# Binding the helix, strand and loop face of a SnoaL-like domain

The target is a SnoaL-like domain-containing protein, and the binder is a 90-residue minibinder. The site poses a mixed chemical problem. One edge is a target helix where D62 and R66 place opposite charges around greasy L63. Beside it lies the H44-P45-G46-G47 loop. The middle is strand surface, including A103, H104, L105 and I127. The far edge is a loop from A128 to L134, rich in glycine and proline, with little side chain to grip but backbone groups open to hydrogen bonds. A binder therefore needs grease, polar groups and well-placed charge, each in the right spot.

Target: MKRQKQLNGSAAEVESAFYDALNRADLDALMALWADDEEIVCIHPGGARLIGHAAIRASWADLFERGGGGLHVRPSQLHETHNLMSSVHTVIEGVSASEGAPAHLLATNVYIKTPRGWRIVLHHVSIAQGGVPLDPGAQILH

Starting design: NREQRRLARIIKKIKRTLRRLIYEHKAAGGSKEDSFYQMLLRHLAAAEELERMLQRLIEEGADLSEVARYIDQEDAQVRAMAFWFDFNQR

The predicted pose of the binder on its target:
């Protein structure tokens, strides 16, 4: 039997693996990135707070079954704050189902260092607030 | 012309979708004071503003490329909102 994949690198490596697993609709790989802690949290855009492995896994399974596995998410514009044992990332998620303009969502991902490597403890995604400039060429609306 | 009709059609779709989400959010017991409801109102206002901007540019015979980009971006955002709203209703 192959050993369970062990993620000992960095929060950035876990984040890359997270979005890679998400884009492959690989539920087992996705769930393996979460900390072994029942206080883990996932909040989908506009959704309720999902707490614990069972709730989070069920929600991602449902998403992948409903064709969400056809979505492609590209993280960008990483902003991070960290110490030796924890890291908070905010990223822009560019989300597309096909060619065309991507939707942009805001994600907060929180990681902790565990004895088995870095793991996710929170994934919270929100939808942009809205608002488009009154004049496409203007930077300030008056 | 063909681009003018495409953009107008997209704006109508955006507004129809947002109005559906507003209606269904309230029907599901959602509060008018919550942040999601307020976000829907901001997006509806943005769509109405894009509509006015498009109409002005058409009347002026102006280039539509930048407003088209904004309309396509808003369409993508609203489609994402609708997808996640529908997902969360289970």
């Amino acid at each position: 039997m192959k050993r369970q994949k062990q993620l000992n690198g960095s929060a950035a490596e876990v984040e890359s693996a997270f979005y890679d697993a998400l884009n492959r609709a690989d539920l087992d790989a996705l769930m393996a990135l979460w900390a072994d802690d029942e206080e883990i949290v996932c909040i989908h855009p506009g959704g309720a707070r999902l707490i614990g492995h069972a709730a989070i896994r069920a929600s991602w399974a449902d998403l992948f079954e409903r064709g969400g596995g056809g979505l492609h998410v590209r993280p960008s514009q990483l902003h991070e704050t960290h110490n030796l044992m924890s890291s908070v990332h905010t990223v822009i998620e560019g989300v597309s189902a096909s060619e065309g303009a991507p939707a942009h969502l805001l994600a907060t991902n929180v990681y902790i260092k565990t004895p088995r490597g870095w793991r996710i403890v929170l994934h919270h995604v929100s939808i942009a607030q809205g608002g488009v400039p009154l004049d496409p060429g203007a930077q300030i609306l008056h | 012309n063909r681009e003018q009709r495409r953009l107008a059609r997209i704006i109508k779709k955006i507004k129809r979708t947002l109005r559906r989400l507003i209606y269904e959010h309230k029907a599901a017991g959602g509060s008018k004071e919550d942040s999601f409801y307020q976000m829907l109102l901001r997006h509806l206002a943005a769509a109405e503003e894009l509509e006015r901007m498009l109409q002005r540019l058409i009347e002026e015979g102006a280039d539509l490329s930048e407003v088209a980009r904004y309309i396509d971006q808003e369409d993508a955002q609203v489609r994402a909102m609708a997808f996640w709203f529908d997902f969360n209703q289970r």

The starting binder covers this face with two helices. Helix 2 (M39, R42, H43, A46, M53) runs along the target's A128-L134 loop. Helix 3 (A76, Q77, M81, F83, W84, F87, N88) crosses the strands and reaches the target's H44-P45 loop and its D62-R66 helix, where the binder's terminal R90 also sits.

All structures and binding effects here are plausible computed predictions, not measurements. Each variant is compared with the template, meaning the best design so far.

## 1. M39->L, M53->E, F87->W

I'd call M39->L, M53->E and F87->W together a predicted loser for binding the target. The template stays the starting design. On helix 2, M39 packs on target I127, and L39 keeps that while adding Q129. M53 packs on target L134, D135 and P136, whereas E53 holds nothing steadily. On helix 3, W87 trades F87's packing on D62 and its backbone hydrogen bond to R66 for packing on H44 and a hydrogen bond to D62. The lost grease at 53 may hurt, but the three replacements aren't separated.

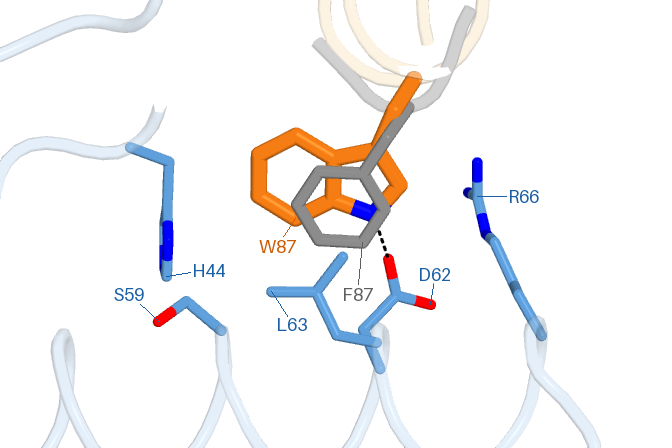
F87->W with target residues H44, S59, D62, L63 and R66; the old side chain is gray, the new one orange and the target blue. Each close-up shows one of several predicted models, with close polar atoms joined by dashes; the description keeps to bonds found in a majority of the models.

## 2. E49->I

Once E49->I is made, the modelled interaction with the target is preserved as in the template, which doesn't change. E49, on helix 2, only grazes target P133 and L134, and I49 only grazes G137. Nearby, M53 loses its packing on target P136. Swapping charge for grease probably matters little where the side chain hardly meets the target.

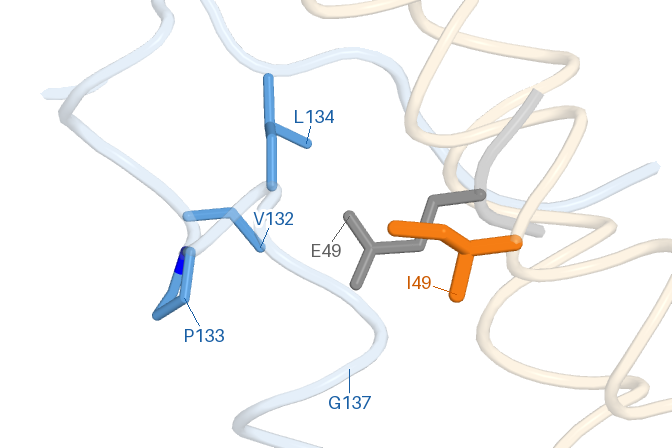
E49->I with target residues V132, P133, L134 and G137.

## 3. E66->D

The E66->D variant is predicted to bring no gain and no loss, so the template stands. This helix 3 residue has no steady contact with the target in either form. The only listed difference is again M53 losing target P136. Aspartate keeps the negative charge on a shorter side chain, which likely makes this a quiet replacement.

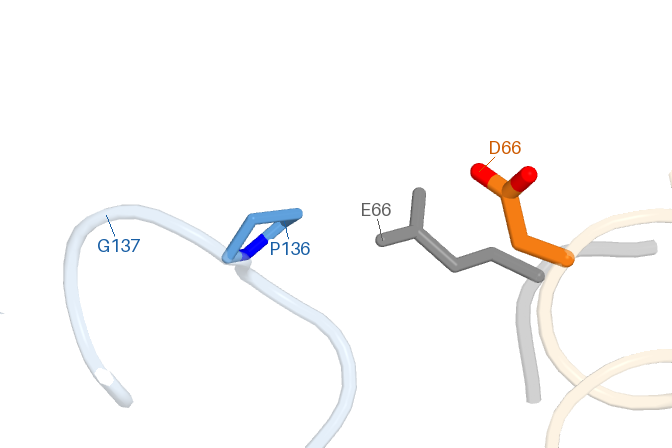
E66->D with target residues P136 and G137.

## 4. M39->P

I'd call M39->P neutral for predicted binding, and the template is unchanged. M39 sits on helix 2 and packs on target I127; P39 does the same. M53 loses target P136 here too. Proline often disturbs helices, yet this one still offers a greasy surface to I127, which may be enough at this position.

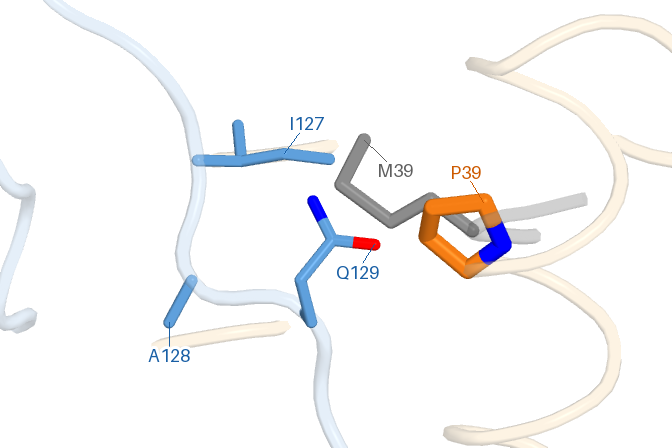
M39->P with target residues I127, A128 and Q129.

## 5. Y70->W

Once Y70->W is made, the expected interaction with the target is preserved at the template's level, and the template stays put. Y70, on helix 3, has no steady contact with the target, while W70 packs on V132. The larger aromatic side chain plausibly reaches a greasy neighbor, but that one added contact doesn't translate into a predicted gain.

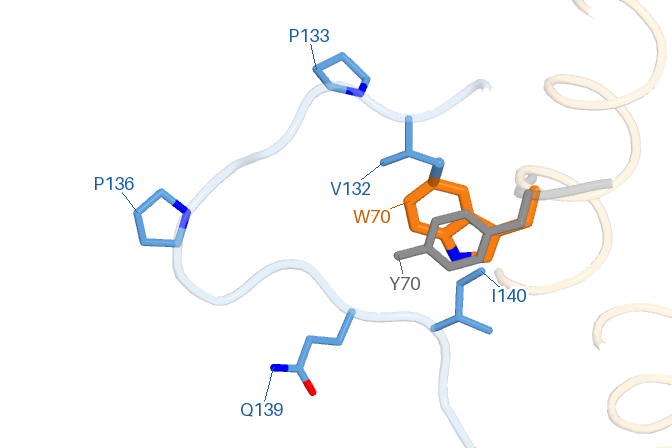
Y70->W with target residues V132, P133, P136, Q139 and I140.

## 6. R42->N, R90->K

The R42->N, R90->K variant is a drop: it is predicted to bind the target worse, and the template remains. R42, on helix 2, hydrogen-bonds to target Q129; the shorter N42 has no steady contact. At the binder's end, R90 packs on target D62 and R66 and forms a salt bridge with D62. K90 packs only on R66, whose like charge is still close. M53 also loses target P136. Losing both polar contacts probably contributes, though the pair can't be split.

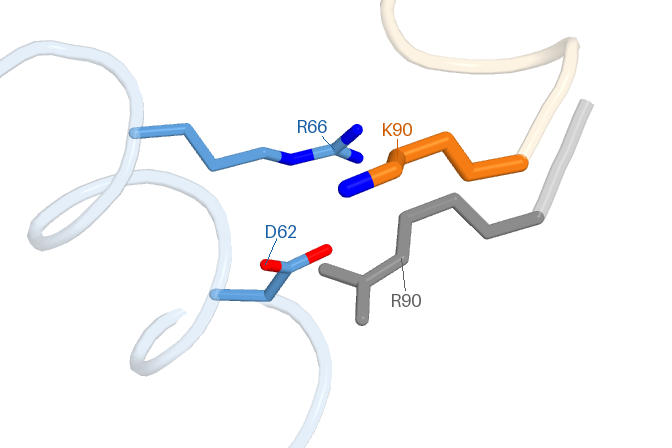
R90->K with target residues D62 and R66.

## 7. M53->E, A80->I

I'd call M53->E with A80->I a winner for predicted binding, and both carry forward into the new template. M53's packing on target L134, D135 and P136 disappears, and E53 has no steady contact. On helix 3, A80 only brushes target A103, while I80 packs on it. The pose also shifts, and Q77 no longer packs on A103. The larger greasy side chain at 80 may fill space against the strand, but the gain belongs to the pair.

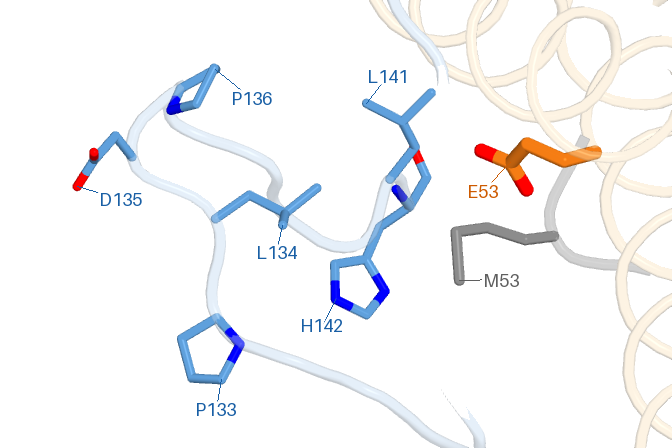
M53->E with target residues P133, L134, D135, P136, L141 and H142.

## 8. W84->F

Once W84->F is made, the modelled interaction with the target is preserved as in the template, which keeps W84. Both side chains, on helix 3, pack on target H44, P45 and L63. Around them, F87 gains packing on H44 and F83 loses packing on L63. Phenylalanine is smaller but still aromatic and greasy, which likely suffices beside P45 and L63.

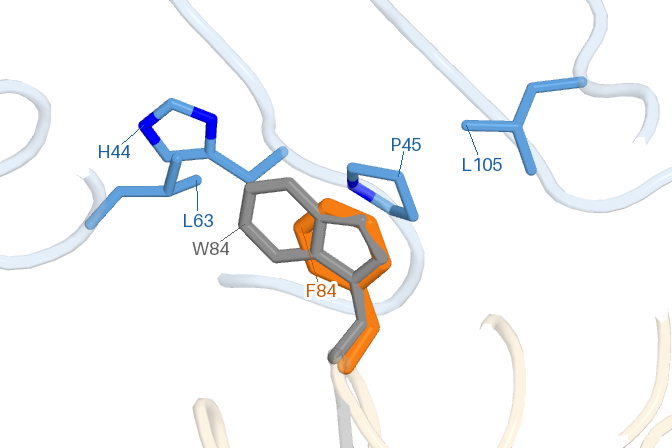
W84->F with target residues H44, P45, L63 and L105.

## 9. S35->E, R42->M, F83->Y

The S35->E, R42->M, F83->Y variant is a drop, and a large one: it is predicted to bind far worse. The template is kept. Position 35, on helix 2, has no steady contact before or after. R42 loses its hydrogen bond to target Q129, and M42 gains nothing steady. On helix 3, Y83 packs on L63 and L71 just as F83 does, but the neighboring F87 loses its backbone hydrogen bond to R66. Methionine's inability to replace arginine's polar contact may contribute; the share of each replacement is unknown.

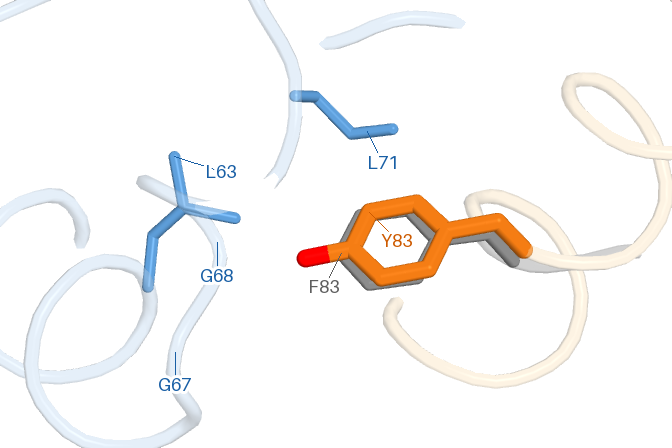
F83->Y with target residues L63, G67, G68 and L71.

## 10. H43->N, W84->F, F87->W

I'd call H43->N, W84->F and F87->W together a winner for predicted binding, and all three join the template. H43, on helix 2, has no steady contact in the current template; N43 packs on target G130 and hydrogen-bonds to the backbone of G131. F84 keeps P45 and L63 but drops H44. W87 takes up H44, keeps L63 and R66, and adds a hydrogen bond to D62 while its backbone still bonds to R66. E74 gains a hydrogen bond to G131's backbone. Since W84->F alone is neutral, the new polar contacts at 43 and 87 are likelier contributors, though they aren't isolated.

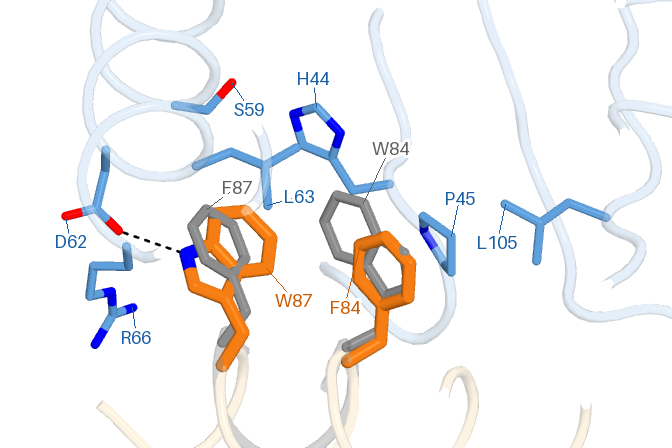
F87->W and W84->F with target residues H44, P45, S59, D62, L63, R66 and L105.

## 11. F84->Y

Once F84->Y is made, the expected interaction with the target is preserved, and the template keeps F84. The phenylalanine packs on target P45 and L63; the tyrosine packs on P45 alone. Keeping an aromatic ring against the proline may compensate for the lost leucine contact.

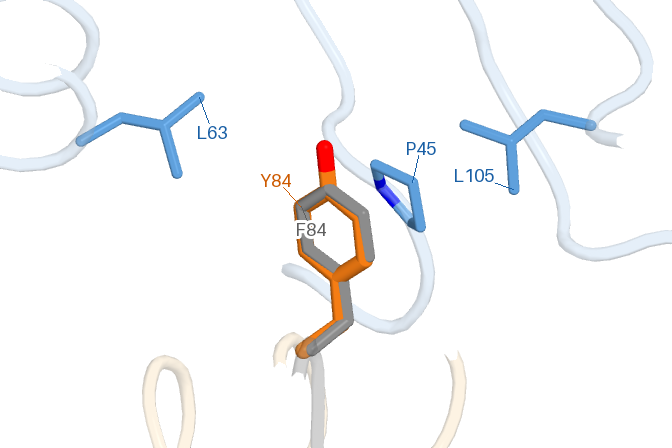
F84->Y with target residues P45, L63 and L105.

## 12. L50->Y

The L50->Y variant is a keeper: it is predicted to bind the target better, and Y50 enters the template. L50, on helix 2, has no steady contact with the target. Y50 hydrogen-bonds to the backbone of V132 and packs on L134. Its neighbors gain too: N43 hydrogen-bonds to Q129's backbone, while E53 and Y70 pack on L134. Tyrosine combines an aromatic ring with a polar hydroxyl, which plausibly suits a loop offering both grease and open backbone.

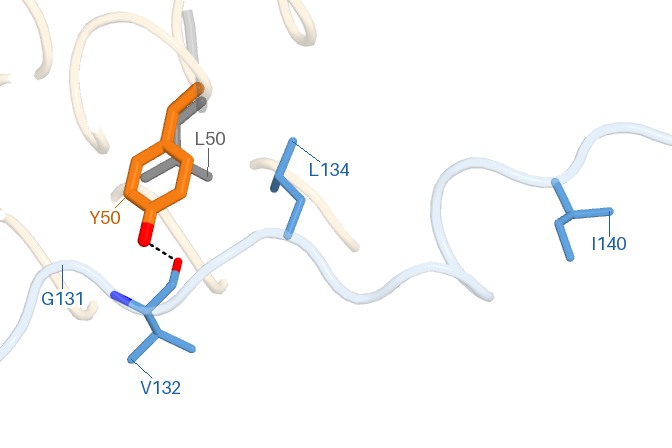
L50->Y with target residues G131, V132, L134 and I140.

## 13. N43->Y, E53->Q, N88->Y

I'd call N43->Y, E53->Q and N88->Y together a heavy loser for predicted binding; the template is unchanged. N43 gives up its packing on target G130 and its hydrogen bonds to the backbone of Q129 and G131, and Y43 merely grazes A128. Q53 packs on L141 instead of L134. Y88, on helix 3, actually gains, bonding to the backbone of H44, P45 and G47 and packing on P45, G46 and G47. The pose shifts, however. F36 gains I127, but A46 loses G131, E49 loses L134 and Q73 loses its bond to P102's backbone. The bulk of Y43 may be what fits poorly by the glycines, though the three aren't separated.

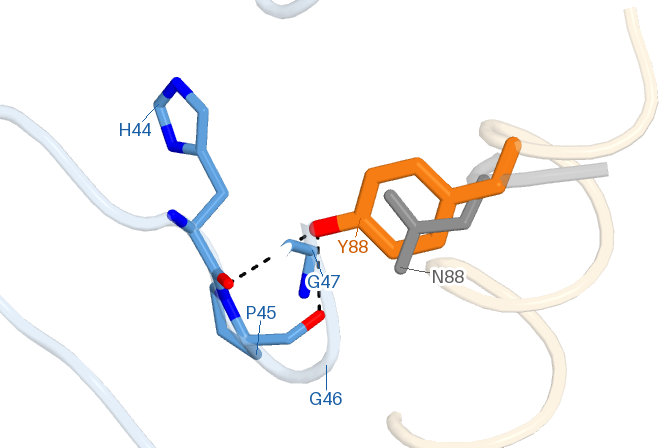
N88->Y with target residues H44, P45, G46 and G47.

## 14. Q77->F, F84->T

Once Q77->F and F84->T are made, the modelled interaction with the target is badly undermined, and the template stays. Q77, on helix 3, hydrogen-bonds to the backbone of target H104 and A128, and F84 packs on P45. For the variant, the predicted placement is too uncertain to read any new contacts. Phenylalanine's side chain can't make glutamine's hydrogen bonds, and threonine offers less grease than phenylalanine; either could matter.

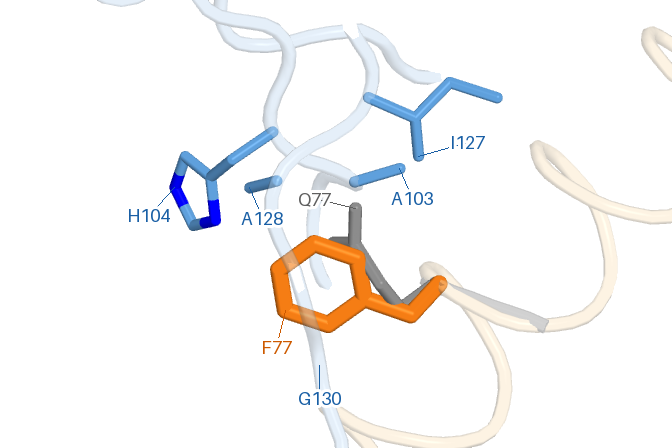
Q77->F, laid onto the earlier design's pose, with target residues A103, H104, I127, A128 and G130.

## 15. R90->E

The R90->E variant shows no gain and no loss in predicted binding, so R90 stays in the template. In this template, R90 packs on target R66 despite their like charges. E90 only brushes R66. Less packing may be offset by the removal of that repulsion.

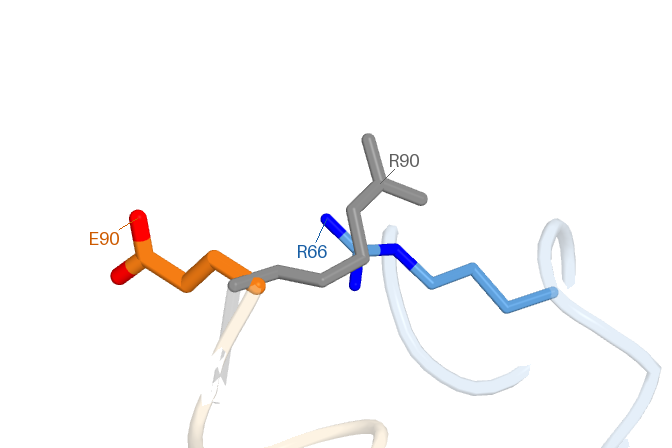
R90->E with target residue R66.

## 16. A46->T, Y70->V, W87->E

I'd call A46->T, Y70->V and W87->E together a loser for predicted binding by a wide margin, and none is carried forward. T46, on helix 2, keeps A46's packing on target G131 and adds a hydrogen bond to its backbone. V70 only grazes L134, where Y70 packs on both V132 and L134. W87 loses its packing on H44 and its hydrogen bond to D62; E87 forms a salt bridge with R66 but brings its negative charge close to D62's. Q77 gains packing on G130. Repulsion from D62 is a plausible contributor, not an isolated cause.

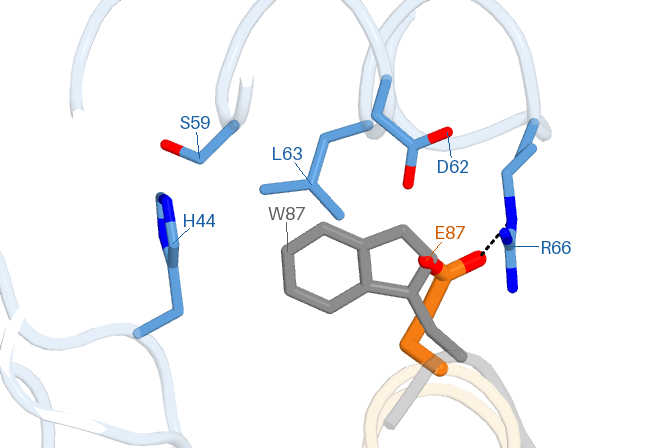
W87->E with target residues H44, S59, D62, L63 and R66.

## 17. R42->Y, Y70->I, D72->V

Once R42->Y, Y70->I and D72->V are made, the expected interaction with the target is preserved, and the template remains. R42 now only grazes target Q129 and G131, while Y42 packs on both and hydrogen-bonds to G131's backbone. I70 reduces Y70's packing on V132 and L134 to a graze. Position 72 grazes A101 either way. Y50 gains G131, and R90 gains a salt bridge with D62. Gains around 42 may balance the loss at 70.

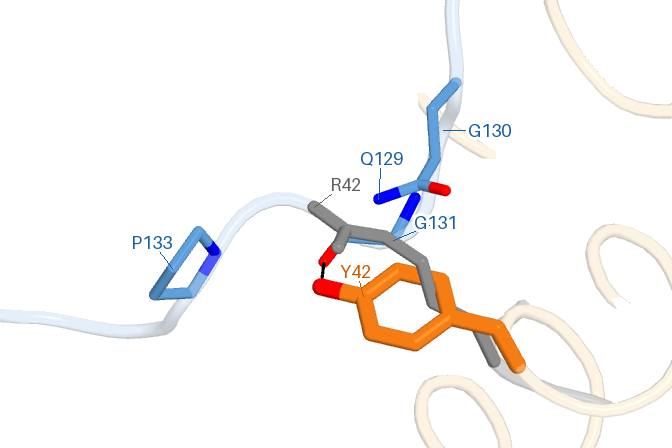
R42->Y with target residues Q129, G130, G131 and P133.

## 18. F84->M

The F84->M variant is a drop, predicted to bind the target far worse, and the template keeps F84. M84 still packs on target P45 and even adds I127, so the contacts don't explain the size of the fall. Methionine is greasy but not aromatic, and the missing ring may be what counts.

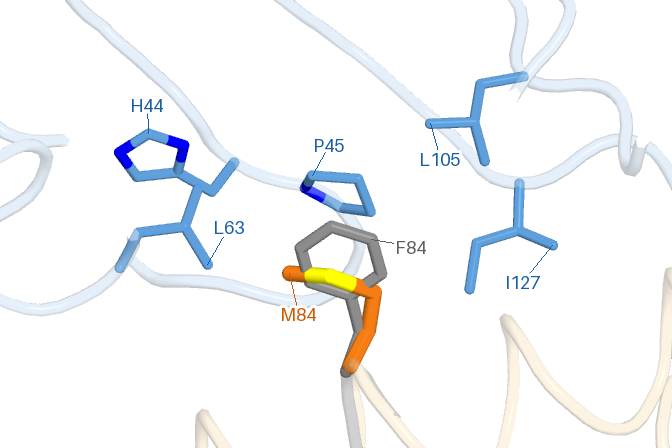
F84->M with target residues H44, P45, L63, L105 and I127.

## The final design

The last template, set by L50->Y, is the overall best. It differs from the starting design by H43->N, L50->Y, M53->E, A80->I, W84->F and F87->W, and is predicted to bind far better.

Final design: NREQRRLARIIKKIKRTLRRLIYEHKAAGGSKEDSFYQMLLRNLAAAEEYERELQRLIEEGADLSEVARYIDQEDAQVRIMAFFFDWNQR

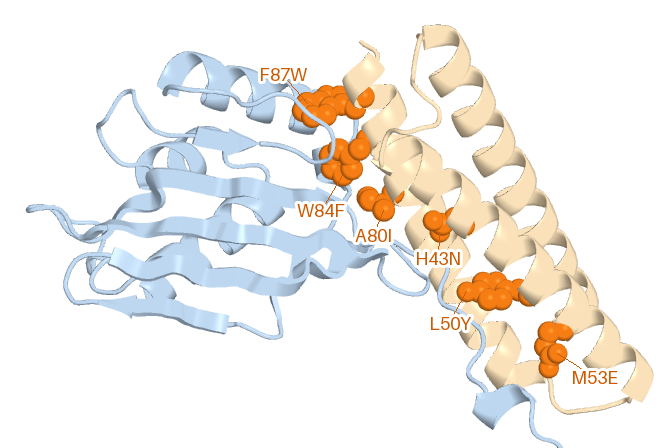
The whole final complex, with the target pale blue, the binder pale orange and the side chains that differ from the start shown as orange spheres.

## What this target wants from a binder

Along the target's A128-L134 loop, the predictions favor side chains that pair modest grease with hydrogen bonds to backbone. Y50 is the clearest case, because it is tested alone. N43 arrives in a winning group, and its loss to tyrosine comes in a losing one, so a small polar residue there is a reasonable but unproven choice. Position 42 tolerates tyrosine in mixed company; asparagine and methionine appear only in losing groups.

Against target P45, position 84 favors an aromatic side chain: tryptophan, phenylalanine and tyrosine come out alike, while methionine alone falls far behind. Near D62 and R66, W87 offers both packing and a hydrogen bond. It features in one losing and one winning group, so its value depends on context, but an acid beside D62 looks risky. Q77's bonds to backbone and I80's packing on the strand seem worth keeping, though neither is isolated.

Positions with little contact, such as 49 and 66, are forgiving, as is R90 when changed to glutamate. Above all, the predictions advise against judging a replacement by contact count: Y88 gains contacts within a losing group, and M84 gains one while failing alone.